Target, a glutaredoxin from Oxalobacteraceae: MKIDLFYARGCDKCAASRESLKVAAERVAPDLEWRELDVLENMDYAVDLGVLTLPAMAIDGVLAFPALPSVKQLVDAITRKCNTVARS

Starting design, a 90-residue minibinder: SSEKRAEEAKKRLSELEKKYREIAQRLLGLPNGKRKLGWILAVGDNARGEIYSLIDKILNDPKVDKEEDFKKIEEIFERMRKDAEKILNN

The site on the target has a hydrophobic patch (V39, L40, M43, A46, V47, V51, L52 and L54) beside a more polar stretch running from A8 to K13. The binder meets it mainly with its second and third helices. All structures here are models, and every verdict on binding is a prediction drawn from them, with nothing measured. Each mutant is made from the incumbent, the best design so far, and compared with it.

## Mutant 1: positions 35, 43, 46 and 86

The changes are R35->D, V43->S, N46->F and K86->E. Binder R35 and N46 hydrogen-bond to the target backbone, V43 touches target A8 and L40, and K86 forms a salt bridge with target E41. This mutant is predicted to be a far worse binder than the incumbent. It has no reliable pose, and the blame cannot be divided among its changes.

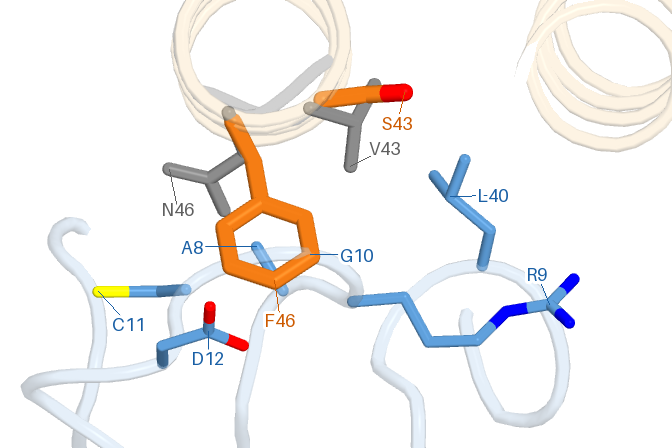
N46->F and V43->S, laid onto the incumbent's pose near target A8 to D12 and L40, with old side chains gray, new ones orange and target residues blue. In every panel, a dashed line is a polar contact in that particular model; the description keeps to bonds found in a majority of the models.

## Mutant 2: positions 46 and 86

N46->Q and K86->R are both conservative. Binder N46 hydrogen-bonds to the backbone of target A8 and R9, while K86 pairs with target E41. Predicted affinity decreases, and the placement is uncertain. Glutamine may be too long for those backbone bonds, though the arginine could also contribute.

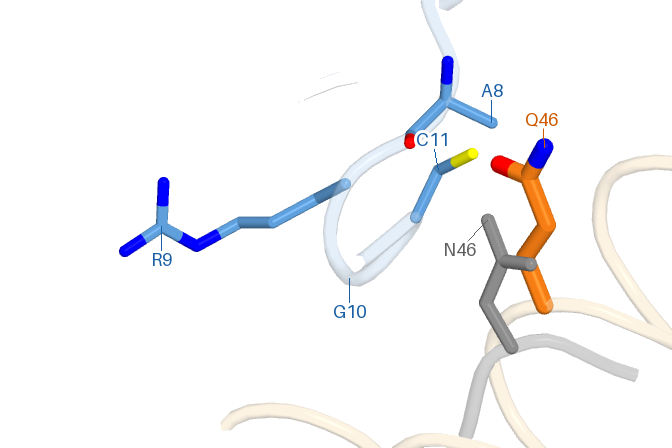
N46->Q beside target A8, R9, G10 and C11.

## Mutant 3: position 83

D83->T replaces a third-helix aspartate that rests against target L40. Modelled binding strength seems lower than the incumbent's. No dependable pose emerges, but threonine removes a negative charge near target R9 and, being beta-branched, is a mediocre helix former.

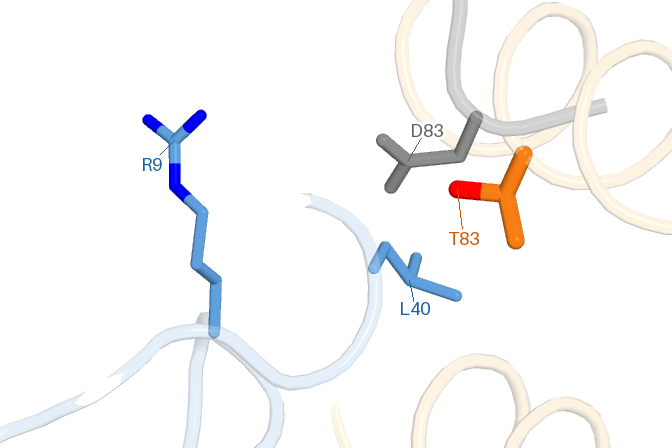
D83->T near target R9 and L40.

## Mutant 4: position 50

E50->F alters a second-helix glutamate lying against target G10. With this change, predicted affinity falls steeply. The mutant cannot be placed with confidence. A rigid ring may fit poorly against a loop that offers mostly polar backbone.

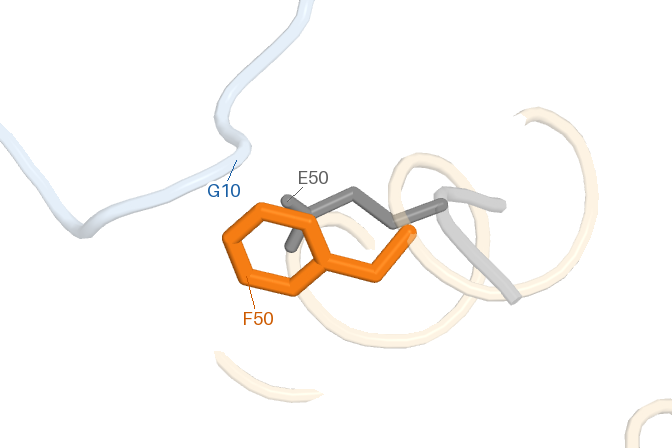
E50->F next to target G10.

## Mutant 5: positions 39, 50, 83 and 87

W39->L comes with E50->S, D83->T and I87->Y. Binder W39 spans target V39, M43, A46, V47, V51 and L54, while E50 meets target G10, and D83 and I87 meet target L40. Together the changes make for a worse binder in the prediction, with no settled pose. Leucine probably covers less of the patch than tryptophan, but D83->T is already unfavorable alone.

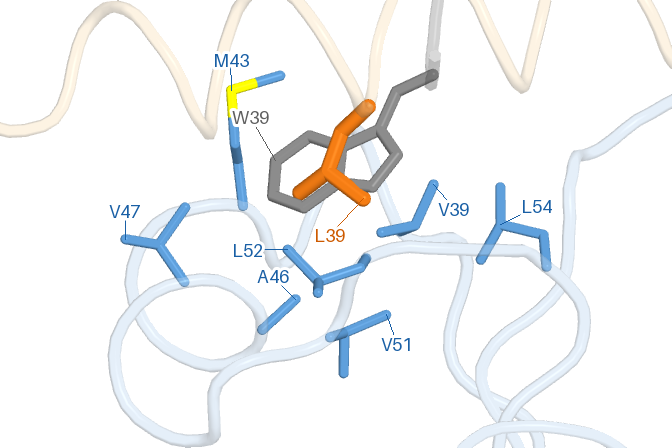
W39->L amid target V39, M43, A46, V47, V51, L52 and L54.

## Mutant 6: positions 50 and 86

E50->R reverses the binder's charge beside target G10, and K86->R lengthens the partner of target E41. Carrying both, the binder is predicted to be severely impaired. Its position is unresolved. One possibility is that added positive charge is unwelcome on a stretch bearing target R9 and K13.

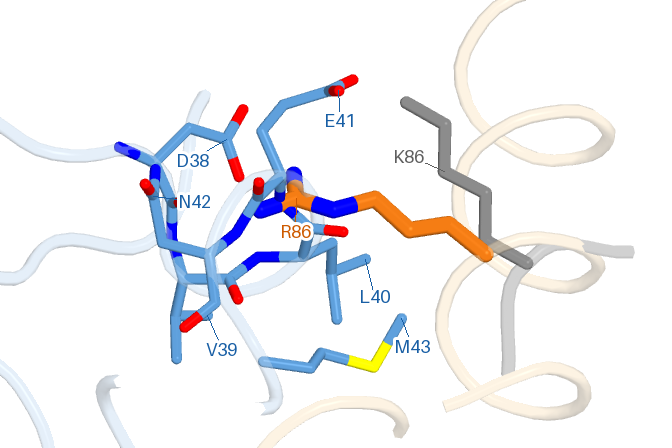
K86->R, laid onto the incumbent's pose beside target D38 to M43.

## Mutant 7: positions 50, 79, 83 and 86

The changes are E50->Y, R79->K, D83->E and K86->R, at binder residues that meet target G10, R9, L40 and E41 respectively. The mutant is expected to bind far worse than the incumbent, and its pose is unreliable. The ring at position 50 recalls E50->F, although no change is isolated here.

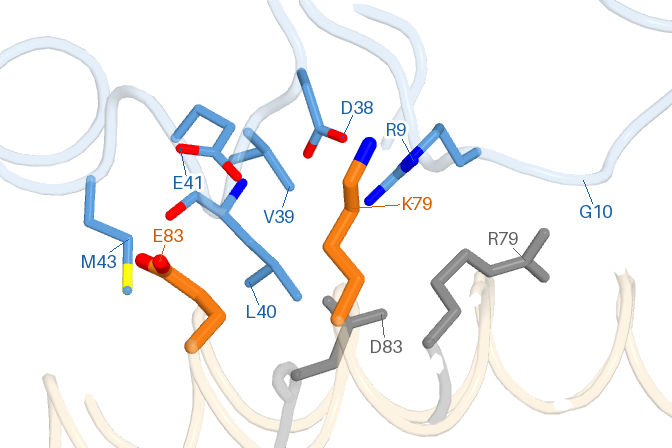
R79->K and D83->E, laid onto the incumbent's pose near target R9, G10 and L40.

## Mutant 8: position 46

N46->A removes the binder amide that bonds to the backbone of target A8 and R9 and nestles against G10 and C11. Computed affinity decreases. No trustworthy pose is available, but alanine's side chain cannot make those bonds. With glutamine and phenylalanine also appearing in weaker mutants, the loop seems to want a short polar partner.

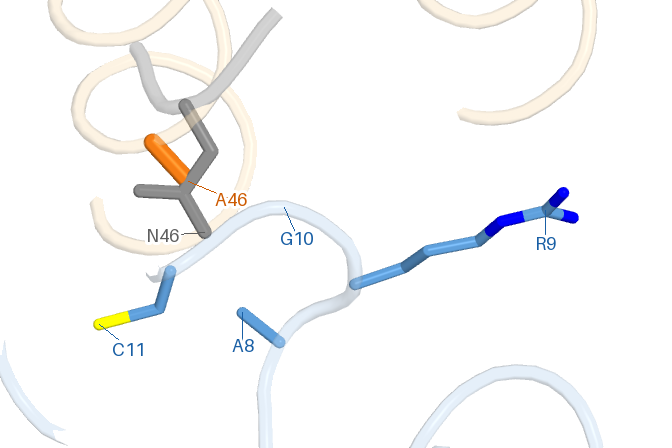
N46->A beside target A8, R9, G10 and C11.

## Mutant 9: position 35

R35->S shortens a second-helix residue that touches target V51 and L52 and hydrogen-bonds to the V51 backbone. Predicted binding strength is far higher, and this mutant becomes the incumbent.

Serine keeps the backbone bond. Binder W39 trades its packing with target V51 for a hydrogen bond to that backbone, and binder A42 now reaches target L54. Meanwhile, binder V43 loosens from target A8 and L40, and binder E50 approaches the like-charged target D12. Removing a long, charged side chain may let the helix settle better on the hydrophobic patch.

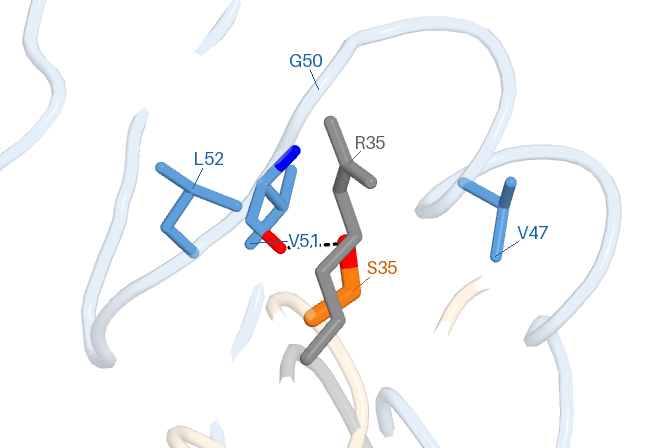
R35->S beside target V47, G50, V51 and L52.

## Mutant 10: positions 35 and 82

S35->I replaces the serine bonded to target V51, and K82->E alters a third-helix residue with no lasting target contact. Predicted affinity rises, and both changes are carried forward.

Binder I35 gives up the hydrogen bond and lies against target V47 and L52. Binder E82 only grazes target R9, which binder K86 also now approaches. Either the hydrophobic contact or the more complementary charge at 82 could account for the gain.

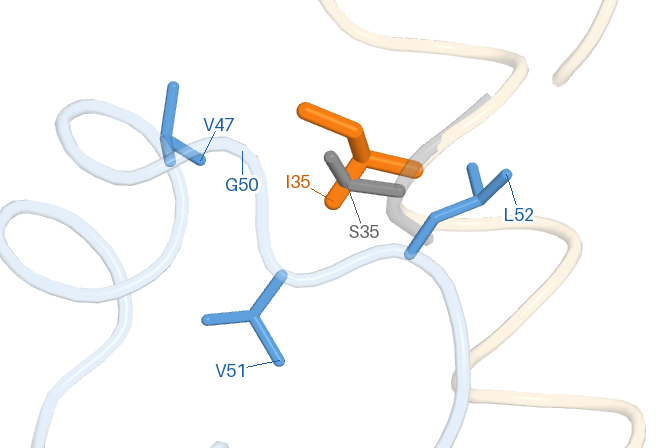
S35->I beside target V47, G50, V51 and L52.

## Mutant 11: positions 32 and 83

N32->R alters a binder loop residue touching target V47. D83->E lengthens an aspartate that, in this incumbent, forms a salt bridge with target R9 as well as touching L40. The pair makes for a far worse binder in the model.

Binder R32 still meets V47 and E83 still meets L40, but the salt bridge is gone. Reach may matter as much as charge at 83, though the arginine could share the blame.

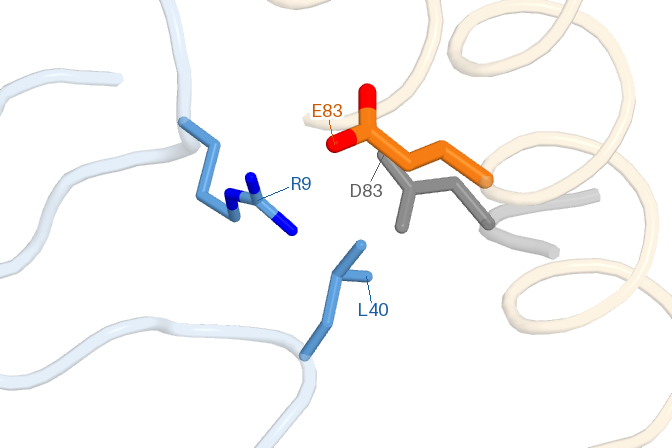
D83->E near target R9 and L40.

## Mutant 12: positions 35, 43, 82 and 83

The changes are I35->L, V43->I, E82->D and D83->P. Binder I35 touches target V47 and L52, V43 brushes target A8 and L40, and E82 and D83 face target R9. So altered, the binder is predicted to be badly impaired, with no credible pose. Proline is the likeliest suspect, since it disrupts helices and cannot form the salt bridge.

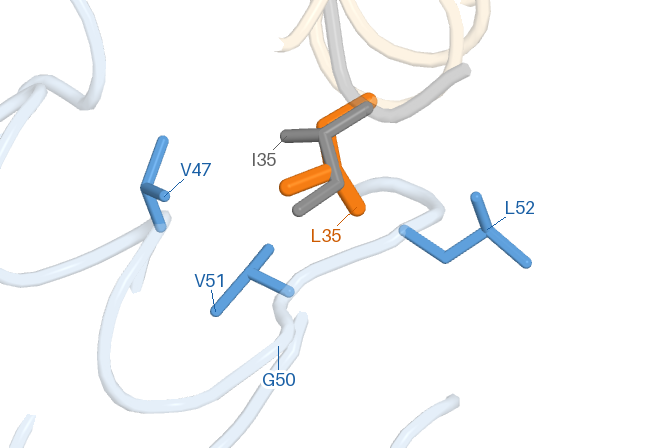
I35->L beside target V47, G50, V51 and L52.

## Mutant 13: position 79

R79->E reverses the charge of a binder arginine that lies against target R9, positive beside positive. The mutant is predicted to be a far worse binder than the incumbent.

E79 keeps the contact and gains a salt bridge, so the contacts do not explain the result. Crowding another acid beside binder E82 and D83 may strain the helix.

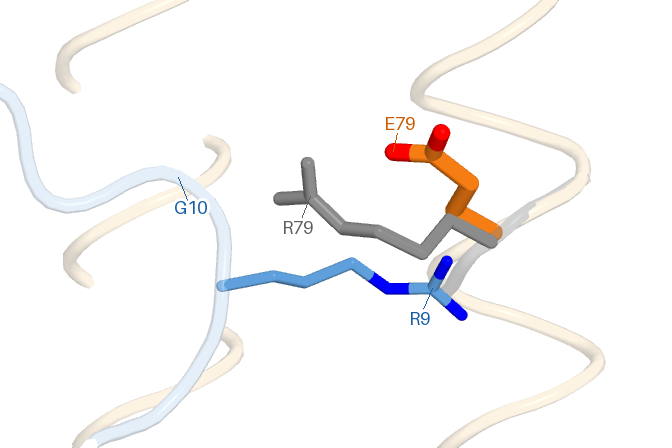
R79->E near target R9 and G10.

## Mutant 14: position 35

I35->R restores the starting residue in place of the isoleucine touching target V47 and L52. Modelled affinity decreases sharply.

Arginine reaches V47 but not L52, and binder W39 loses both its contact with target V47 and its bond to the V51 backbone. The long side chain appears to unsettle its neighbor.

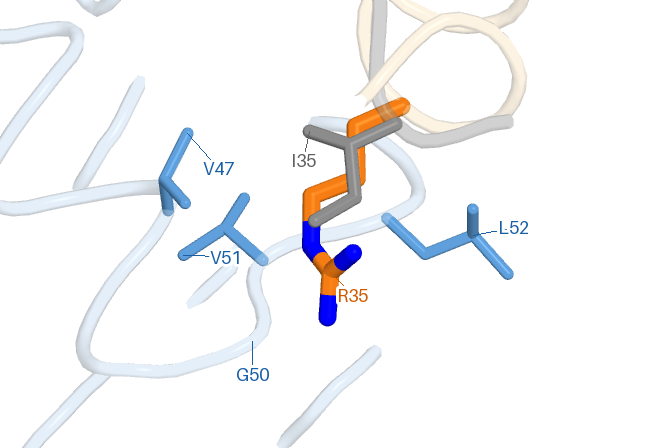
I35->R beside target V47, G50, V51 and L52.

## Mutant 15: position 87

I87->V trims one carbon from a third-helix residue resting on target L40. Predicted binding strength is far lower than the incumbent's.

Valine only skims target L40 and M43. Binder A42 loses target L54, while binder W39 and V43 regain contacts they had in the starting design. Isoleucine's extra reach may help hold the more favorable seating.

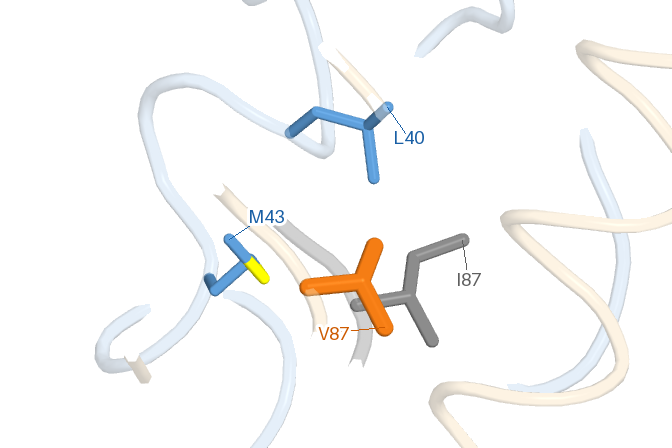
I87->V near target L40 and M43.

## Mutant 16: positions 35, 44, 49 and 76

I35->R comes with G44->L, G49->D and I76->T. Binder I35 touches target V47 and L52, and the other positions have no regular target contact. Predicted affinity rises, and all four changes pass to the new incumbent.

Binder R35 meets target V47, and D49 lies against the oppositely charged target K13, while L44 and T76 remain out of contact. Binder E82 gains a salt bridge with target R9, and K86 reaches target L40. Binder N32 and W39 lose target V47, and E50 loses target G10.

Because I35->R alone is unfavorable, the other changes presumably compensate, though none is isolated. Replacing two flexible glycines may also steady the second helix.

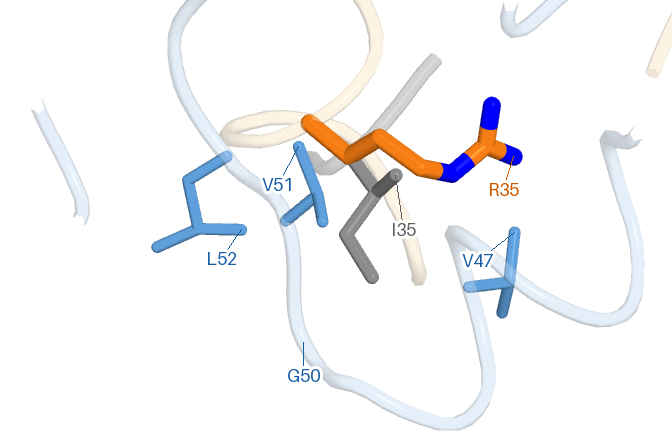
I35->R beside target V47, G50, V51 and L52.

## Mutant 17: position 49

D49->E lengthens the binder acid touching target K13. In the prediction, this makes for an essentially unchanged binder, so the incumbent keeps D49. Glutamate holds the same contact, perhaps because a flexible lysine can accommodate either length.

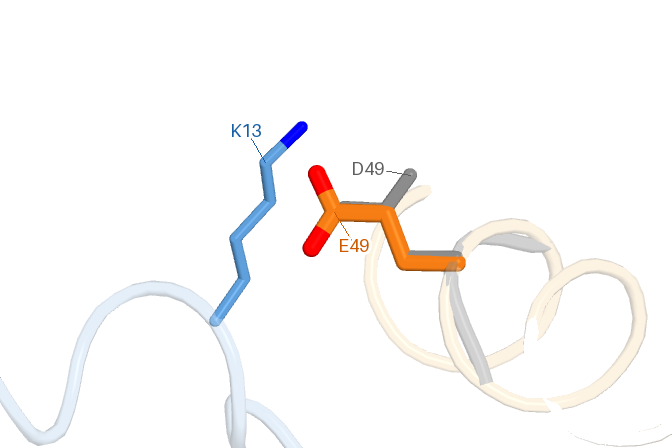
D49->E next to target K13.

## Mutant 18: position 42

A42->L enlarges a second-helix residue that sits against target L54. Carrying it, the binder is expected to be greatly impaired.

Leucine touches target A8 as well as L54, but binder W39 loses its contact with target L40. The extra bulk probably wedges the helix out of position.

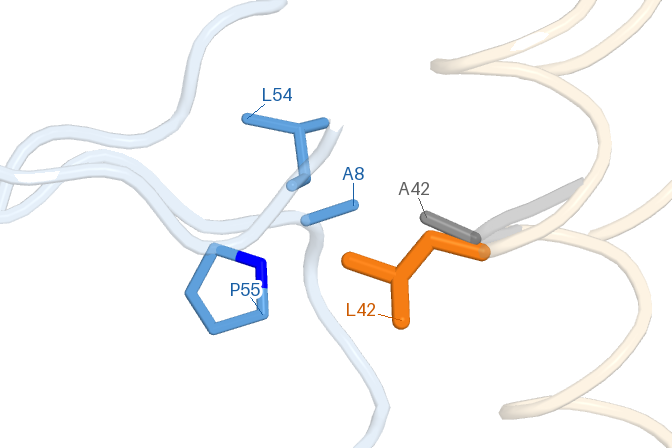
A42->L near target A8, L54 and P55.

## Mutant 19: position 83

D83->G removes the binder side chain that pairs with target R9 and touches L40. The mutant is predicted to bind far worse than the incumbent.

Glycine scarcely reaches L40 and cannot bridge to R9. Binder E82 also loses its salt bridge, and W39 its contact with L40. Aspartate seems to organize this corner of the interface, and glycine may loosen the helix too.

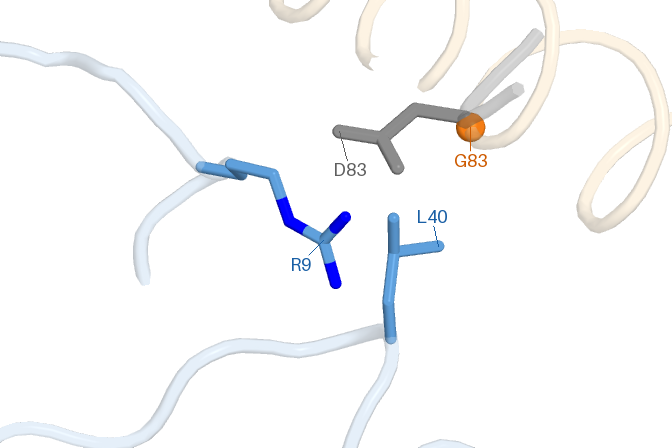
D83->G near target R9 and L40.

## The resulting design

The best design overall is mutant 16: SSEKRAEEAKKRLSELEKKYREIAQRLLGLPNGKRKLGWILAVLDNARDEIYSLIDKILNDPKVDKEEDFKKIEETFERMREDAEKILNN

It differs from the start by G44->L, G49->D, I76->T and K82->E, with position 35 back at arginine. Its modelled interface is confident, and it is predicted to bind far better than the starting design.

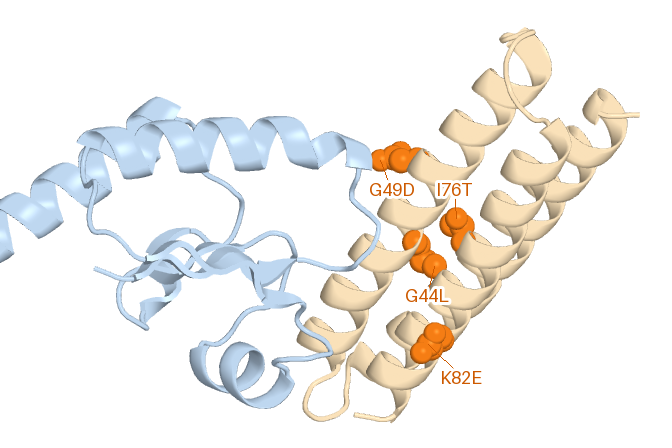
The whole final complex, with the target pale blue, the binder pale orange and side chains that differ from the start as orange spheres.

## What this target wants

On the hydrophobic patch, the predictions favor close fit. Binder W39 supplies broad coverage and a bond to the target V51 backbone, though it is never varied alone. Beside it, A42 should stay small against target L54, and I87 should keep its full reach to target L40. Position 35 depends on context: serine and isoleucine each outdo arginine in direct comparisons, yet the best design carries arginine.

Along the polar stretch, the predictions favor binder N46 for the backbone of target A8 and R9, and D83 for target R9, where E82 joins it. Either acid serves at binder position 49, facing target K13. R79 and E50 are best retained despite their like-charged target neighbors, and no mutant that replaces binder K86 is predicted to improve.

The models argue against aromatic rings at 50, bulk at 42, shortening 87, an acid at 79 and any of the replacements tried at 46 or 83. An added contact or salt bridge does not by itself bring better predicted binding.